A lone tryptophan marks one edge of a helical patch on the target, a Band 7 domain-containing protein from Ecdysozoa. A 92-residue minibinder is modelled against this patch. The structures and effects on binding described here are computed, so they are plausible estimates and not measurements.

Target sequence: MHTISIAKYQVVQEYERALIFRLGRLKTGGIRGPGIYFRIPCIETIHKVDLRTVSFDVPVQEVLTKDSVTITVDAVVYYHVQDPLSAILKVHDYRESTRLLAATNLRTALGSRRLSAILEERGQISQAVQTALDAPTDPWGILVERIEM

Starting binder: SNYEKVSYEDLSPEEKEFVDRAERELAEELRGTGYSVKIKPFRRDDDGVIRFGLNITLYDPDGNPIFANVIFLEDSEEGLPAVKEEIRRIIQ

Folding the sequences together gives this model.
Amino acid sequence: MHTISIAKYQVVQEYERALIFRLGRLKTGGIRGPGIYFRIPCIETIHKVDLRTVSFDVPVQEVLTKDSVTITVDAVVYYHVQDPLSAILKVHDYRESTRLLAATNLRTALGSRRLSAILEERGQISQAVQTALDAPTDPWGILVERIEM
Amino acid sequence: SNYEKVSYEDLSPEEKEFVDRAERELAEELRGTGYSVKIKPFRRDDDGVIRFGLNITLYDPDGNPIFANVIFLEDSEEGLPAVKEEIRRIIQ
């Protein structure tokens, strides 16, 4: 007895947008809004993008300050997708790429400062990193809203 | 943040000089390394005060952004050397 794969039922929520690719090409009509869509397995792929603000922890390992003190910093980055098409088309994995870029910039920002400056200026450092991330994330359609340490 | 991207043609002579200097100095720093930068000028309204700055993004040879920083015009004398030094550290 053979089982034949058929179209898969997909629900797109109000806070989501979908892109459906057929044989590697974006289907005519572009971004799909809320609703019910059928996807043909093996031929079509669907990418659903959450438009709501989400947060993630930055995996900041031990950081050596300018005055050679080792610290560990926990940070949370808040972002949302402004342009789902760019987020899917312009970067391999927008969540992971944003996470890694934020982590790299935070590590660099902390490493260029003395411990005392870090302790006194946490908010200013967070704002500086957030502003710096606007240019590289903008082509991806990602807006970094804030970074909290 | 209330920032606005601006095109080079819309910049004042002082702002153009800053962009040109940054492009020149960073290109020199990166010559032969395979790394590249993009420089995006912007204006930002900080509580009624309009500030001009450059958003500088460093890309690895594969085209991935690996570092970004902002230099405001009023901080350019100290800011550009600091970014150059950080880029040197990253590329090592």
């Amino acid at each position: 007895m053979h089982t034949i794969s058929i179209a898969k039922y997909q629900v797109v929520q109000e806070y989501e947008r979908a892109l459906i690719f057929r044989l590697g090409r974006l289907k005519t009509g572009g971004i799909r809004g809320p609703g019910i869509y059928f996807r043909i397995p093996c031929i079509e792929t669907i990418h659903k993008v959450d438009l709501r603000t989400v947060s993630f922890d930055v995996p900041v390992q031990e950081v050596l300050t300018k005055d050679s003190v080792t610290i560990t910093v926990d940070a949370v980055v808040y972002y949302h997708v402004q342009d789902p098409l760019s987020a899917i088309l312009k970067v391999h994995d927008y969540r992971e790429s944003t996470r890694l870029l934020a982590a790299t910039n935070l590590r660099t920002a902390l490493g260029s400062r003395r411990l005392s400056a870090i302790l006194e200026e946490r908010g200013q450092i967070s704002q500086a990193v957030q502003t710096a991330l606007d240019a590289p994330t903008d082509p991806w359609g990602i807006l970094v809203e804030r970074i909290e340490m | 943040s209330n920032y606005e991207k601006v095109s080079y043609e819309d910049l004042s002579p002082e702002e153009k000089e800053f962009v040109d200097r940054a492009e020149r100095e960073l290109a020199e720093e990166l010559r032969g390394t395979g790394y590249s930068v993009k420089i995006k000028p912007f204006r930002r309204d900080d509580d009624g005060v309009i500030r001009f700055g450059l958003n500088i993004t460093l890309y690895d040879p594969d085209g991935n952004p690996i570092f970004a920083n902002v230099i405001f015009l009023e901080d350019s004398e100290e800011g550009l050397p600091a970014v150059k030094e950080e880029i040197r550290r990253i590329i090592q």

Below, residues numbered above 100 belong to the target, and all others to the binder. The binder meets the site mainly with its strands, while a loop rests against the tryptophan, Trp140. Each mutant is made from the working design, the best so far, and compared with it.

## Positions 3 and 44

Would ordering Tyr3Ala with Arg44Phe give me a better binder than I have now? No, the prediction is a worse one.

Tyr3, on the first strand, lies against the target's Asp134, and Arg44, on the second, hydrogen-bonds to Thr131. Alanine gives up the ring, and phenylalanine has no polar group. The mutant cannot be placed reliably on the target, and either change could be responsible.

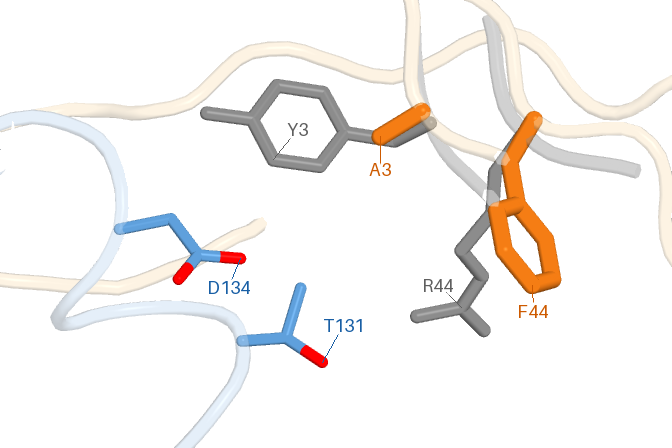
Tyr3Ala and Arg44Phe near Thr131 and Asp134, overlaid on the working design's pose, with old side chains gray, new ones orange and target residues blue. The close-ups each come from a single predicted structure, whose polar contacts are dashed; some don't hold up in repeat predictions, and the text doesn't count them.

## Positions 57 and 65

What do Thr57Leu and Pro65Val do to binding? They are predicted to impair it.

Thr57, on the third strand, touches Pro136, and the loop residue Pro65 sits against Pro136 and Trp140. The mutant has no dependable docked position. Leucine may be too bulky here, or the loop may need proline's rigidity.

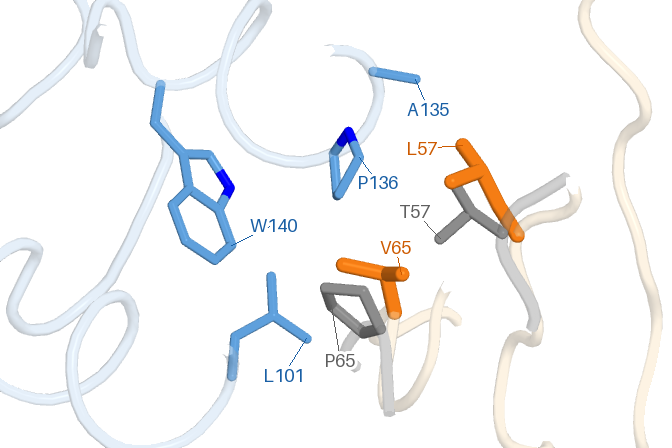
Thr57Leu and Pro65Val beside the target's Leu101, Ala135, Pro136 and Trp140.

## Positions 55 and 68

If I introduce Asn55Arg and Ala68Gly, does binding go down? Yes, it is expected to drop.

Asn55, on the third strand, hydrogen-bonds to the backbone of Thr131 and Ala132 and touches Ala135. Ala68, on the fourth, nestles against Ala132 and Pro136 while its backbone bonds to Asn105. Arginine is much longer than asparagine, and glycine removes a methyl group and loosens the strand. Either could explain why the modelled complex becomes uncertain.

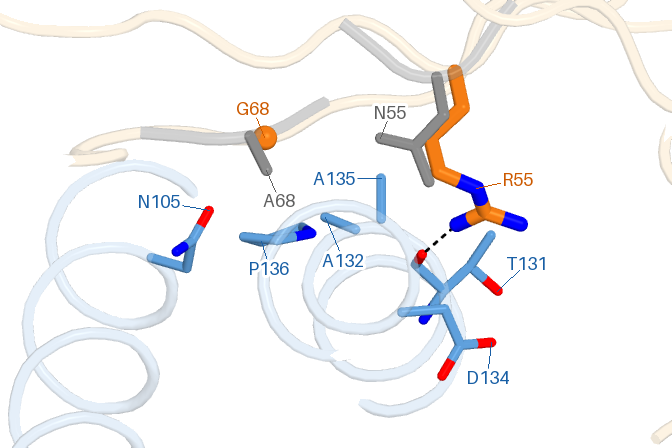
Asn55Arg and Ala68Gly with the target's Asn105, Thr131, Ala132, Ala135 and Pro136.

## Positions 44 and 67

Would Arg44Tyr with Phe67Tyr be worth keeping? No, predicted binding declines.

The pair replaces the arginine that bonds to Thr131 with a stiff ring, and adds a hydroxyl to the fourth-strand ring lying on Thr108. No convincing arrangement emerges, and this mutant alone cannot show which mutation matters.

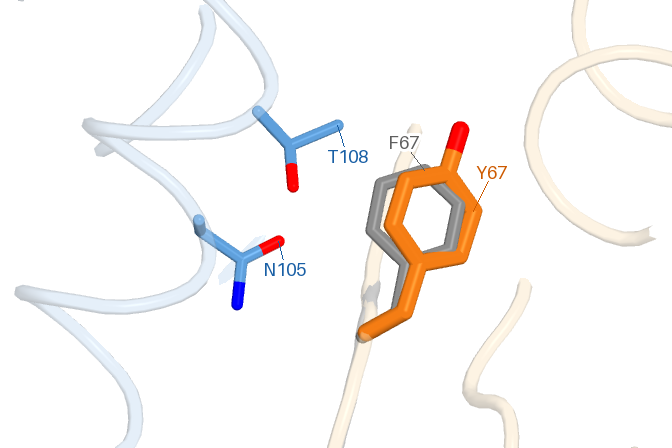
Phe67Tyr near the target's Asn105 and Thr108, overlaid on the working design's pose.

## Positions 5 and 67

Would Lys5Arg with Phe67Tyr give me a better binder? No, a roughly equivalent one is predicted.

Lys5, on the first strand, forms a salt bridge with Asp138, and arginine's broader charged tip reaches Asp134 as well. Tyr67 lies on Thr108 as phenylalanine does. The extra bridge brings no evident gain, so the working design stays. Tyrosine appears tolerated at 67, which points suspicion at Arg44Tyr in the previous mutant.

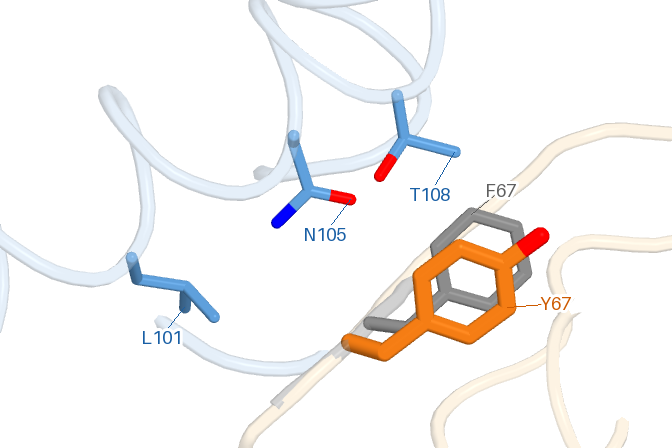
Phe67Tyr beside the target's Leu101, Asn105 and Thr108.

## Positions 3 and 55

How do Tyr3Arg and Asn55Gln affect binding? The model says they weaken it.

Arginine might seem a natural partner for Asp134, which Tyr3 touches, and glutamine keeps the amide of Asn55. Yet the mutant finds no trustworthy fit. One extra methylene may push that amide out of register with the target's backbone, though the lost ring could also matter.

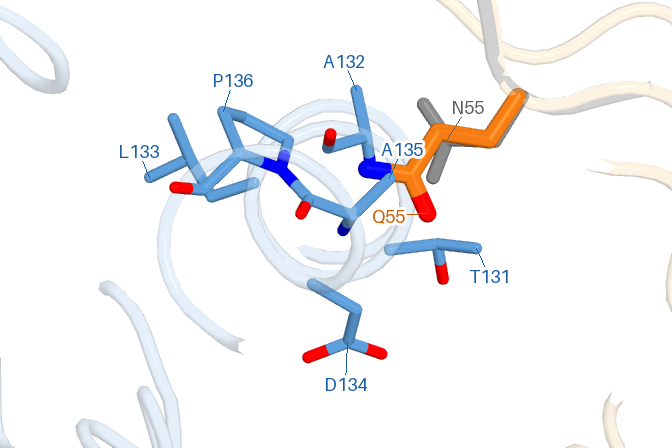
Asn55Gln against the target's Thr131 to Pro136, overlaid on the working design's pose.

## Positions 40 and 66

Does binding go down with Lys40Arg and Ile66Tyr? Yes, the computed binding falls.

Lys40, on the second strand, only grazes Ala135, and Ile66, on the fourth, brushes Leu101, Thr104 and Asn105. Both replacements are larger, and the mutant's placement is unresolved. Crowding is possible, but such faint contacts do not explain the result.

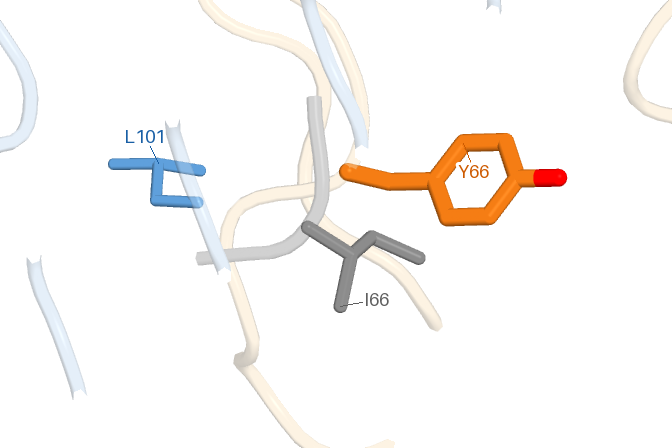
Ile66Tyr next to the target's Leu101.

## Position 44

Is Arg44Gln worth adopting? No, binding is predicted to decline.

Glutamine can still form hydrogen bonds, but it is shorter and uncharged, and the model no longer settles on a complex. The starting design seems to rely on arginine here, although the contact with Thr131 alone does not reveal why.

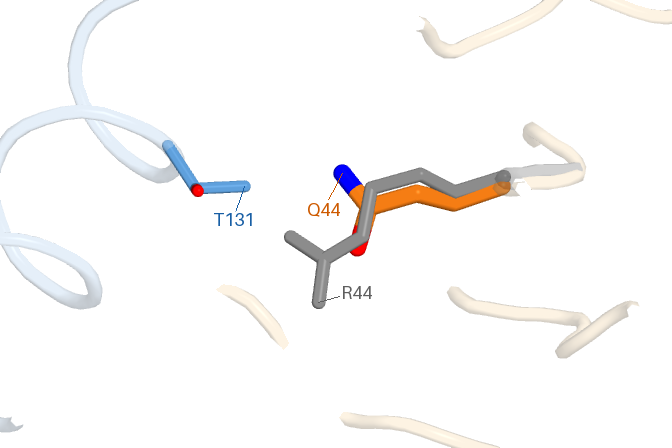
Arg44Gln near the target's Thr131, overlaid on the working design's pose.

## Position 55

Would ordering Asn55Tyr get me a better binder? No, a worse one is expected.

A large ring replaces the small amide that bonds to the backbone of Thr131 and Ala132, and the docking becomes doubtful. So close to a helix, tyrosine probably has neither room nor the right geometry for its hydroxyl to substitute.

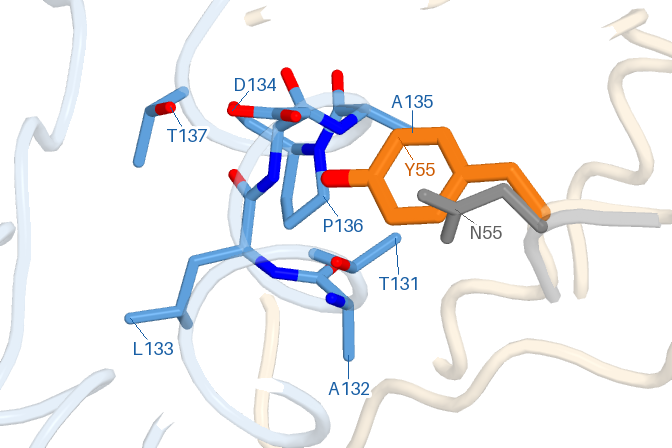
Asn55Tyr against the target's Thr131 to Thr137, overlaid on the working design's pose.

## Positions 57 and 68

What is the effect of Thr57Tyr with Ala68Thr? Predicted binding suffers.

Both original residues touch Pro136, and Ala68 also meets Ala132 and Asn105. With both enlarged, no reliable complex forms in the model. Added bulk may hold the strands away from the target, though neither mutation is tested alone.

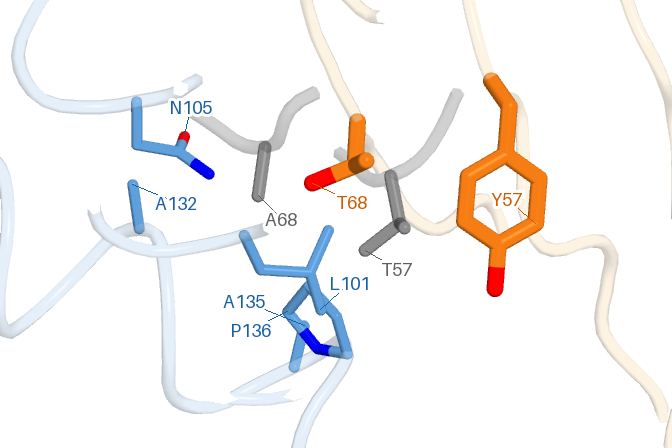
Thr57Tyr and Ala68Thr among the target's Leu101, Asn105, Ala132, Ala135 and Pro136.

## Position 55 again

If I introduce Asn55Leu, does binding drop? Yes, according to the prediction.

Leucine is close to asparagine in size, but its side chain cannot hydrogen-bond to the backbone of Thr131 or Ala132. The mutant has no well-defined place on the target, which suggests that this position needs polarity as well as compactness.

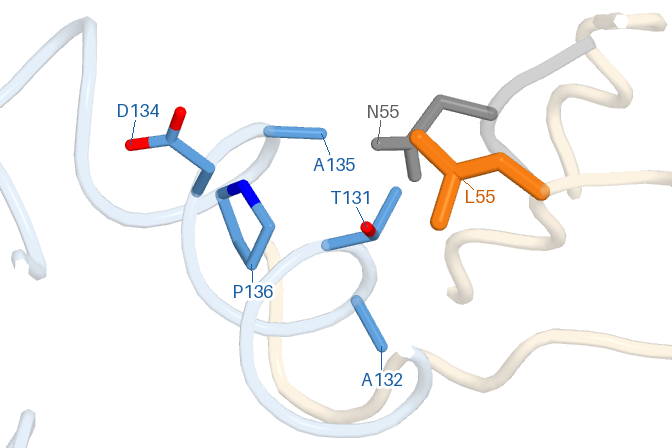
Asn55Leu beside the target's Thr131, Ala132, Asp134, Ala135 and Pro136.

## Position 86

Would Glu86Asp be worth keeping? Yes, predicted binding improves, and this mutant becomes the working design.

Position 86, on the binder's second helix, touches Thr108 before and after, keeping its charge on a shorter side chain. Elsewhere, Thr131 loses its hydrogen bonds with Arg44 and Asn55 and its contact with Val70. The contacts do not account for the gain.

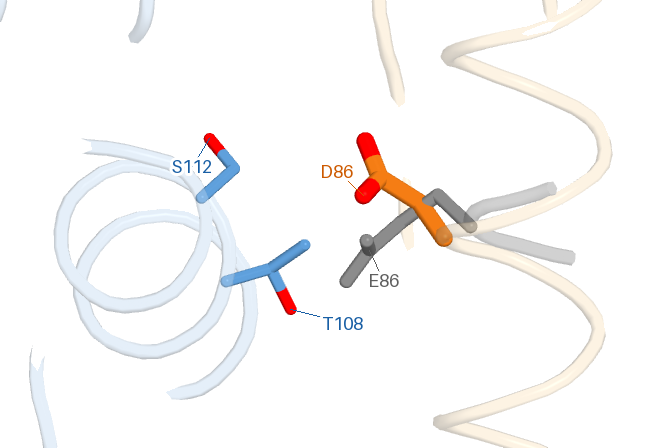
Glu86Asp near the target's Thr108 and Ser112.

## Positions 40 and 67

Would Lys40Gln with Phe67Tyr give me a better binder than I have now? Yes, the prediction is a better one, and both mutations carry forward.

Gln40 skims Ala135 as lysine does, without the charge. Phe67 touches Asn105 and Thr108 in the working design, whereas Tyr67 keeps only Thr108. Meanwhile Arg44 and Asn55 regain their hydrogen bonds to Thr131, and Tyr3 now touches it too. Better seating on that helix may explain the gain, but neither mutation can claim it alone.

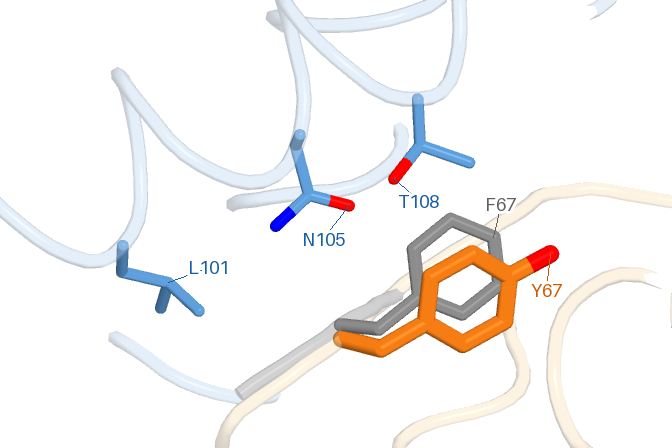
Phe67Tyr with the target's Leu101, Asn105 and Thr108.

## Positions 3 and 70

What do Tyr3His and Val70Ile do for binding? They are predicted to improve it, and both join the working design.

Histidine keeps a ring against Thr131 and turns the simple contact with Asp134 into a hydrogen bond. On the fourth strand, isoleucine retains valine's contacts with Thr131 and Ala132 and extends to Ala128. A small nonpolar addition plausibly suits these alanines, but either mutation could supply the benefit.

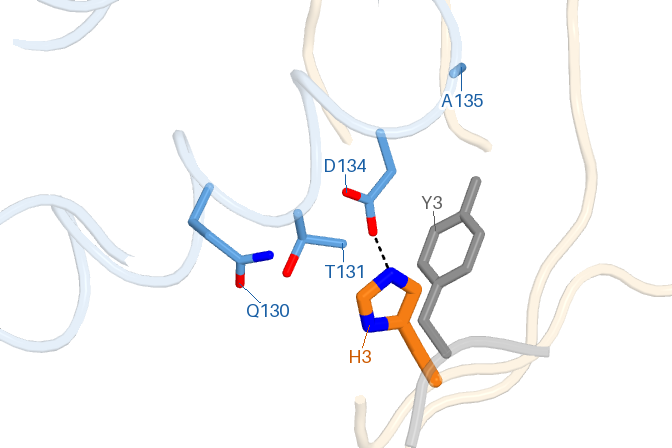
Tyr3His beside the target's Gln130, Thr131, Asp134 and Ala135.

## Position 55 in the new setting

If I introduce Asn55Leu now, does binding go down? Yes, the predicted drop is large.

Asn55 here bonds to the backbone of Thr131 and Ala132 and lies against Ala132 and Ala135. With leucine, the model again cannot place the binder with any assurance. The gains elsewhere apparently do not compensate for losing the amide.

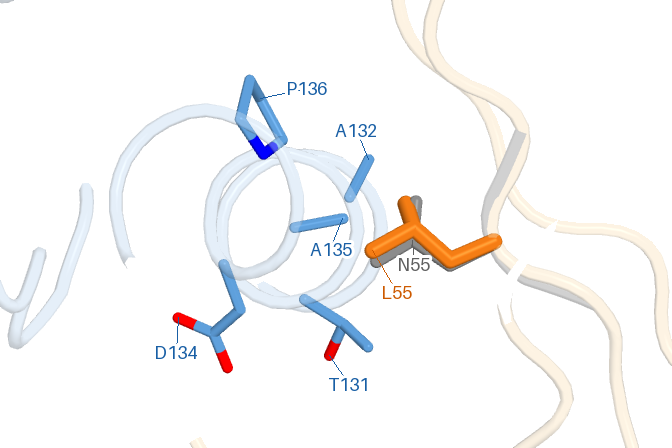
Asn55Leu near the target's Thr131, Ala132, Asp134, Ala135 and Pro136, overlaid on the working design's pose.

## Positions 3 and 44 in the new setting

Would His3Tyr with Arg44Gln be worth adopting? Not especially; predicted binding barely changes, and the working design stays.

Tyr3 touches Thr131 and Asp134 but lacks histidine's hydrogen bond. Gln44 keeps the bond to Thr131 while giving up arginine's contact with Gln127. Arg44Gln is predicted to hurt the starting design, so its tolerance here suggests that the surrounding interface is now more forgiving. The result also hints that Ile70 matters more than His3, without proving it.

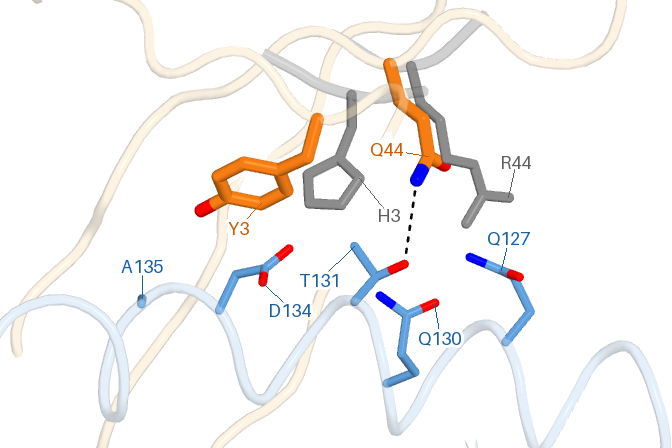
His3Tyr and Arg44Gln with the target's Gln127, Gln130, Thr131, Asp134 and Ala135.

## The resulting binder

The best design carries Tyr3His, Lys40Gln, Phe67Tyr, Val70Ile and Glu86Asp. It is predicted to bind far better than the start, with a confidently modelled interface.

Final binder: SNHEKVSYEDLSPEEKEFVDRAERELAEELRGTGYSVKIQPFRRDDDGVIRFGLNITLYDPDGNPIYANIIFLEDSEEGLPAVKEDIRRIIQ

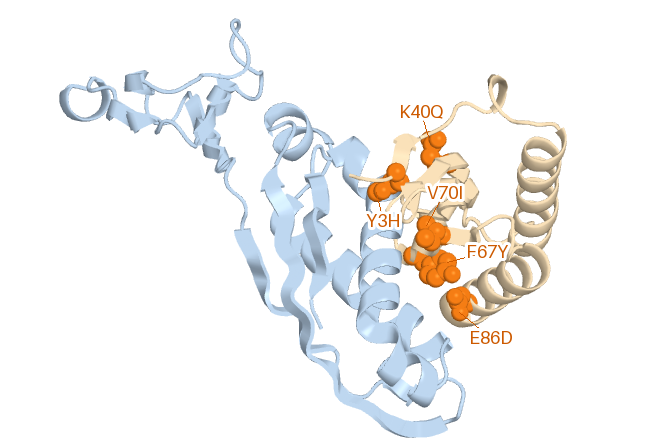
The whole final complex, with the target pale blue, the binder pale orange and the side chains that differ from the start as orange spheres.

## What the target wants

The predictions most clearly favor asparagine at binder position 55, a compact amide against the backbone of Thr131 and Ala132. Around it, they favor histidine or tyrosine at 3, a hydrogen-bonding side chain at 44 with arginine the safest, and isoleucine at 70 toward Ala128. Phe42 adds packing on Thr131, and a positive residue at 5 pairs with Asp138.

Near Pro136 and Trp140, the favored designs retain Thr57, Pro65 and Ala68, whose backbone bonds to Asn105, though these are only ever changed in paired mutants. At Thr108, the predictions favor an aromatic ring at 67 and aspartate over glutamate at 86, with glutamine at 40 on the fringe near Ala135.

Above all, the predictions argue against replacing Asn55. More tentatively, they discourage rings at 44, alanine or arginine at 3, glycine at 68, and added bulk at 57, 66 or 68.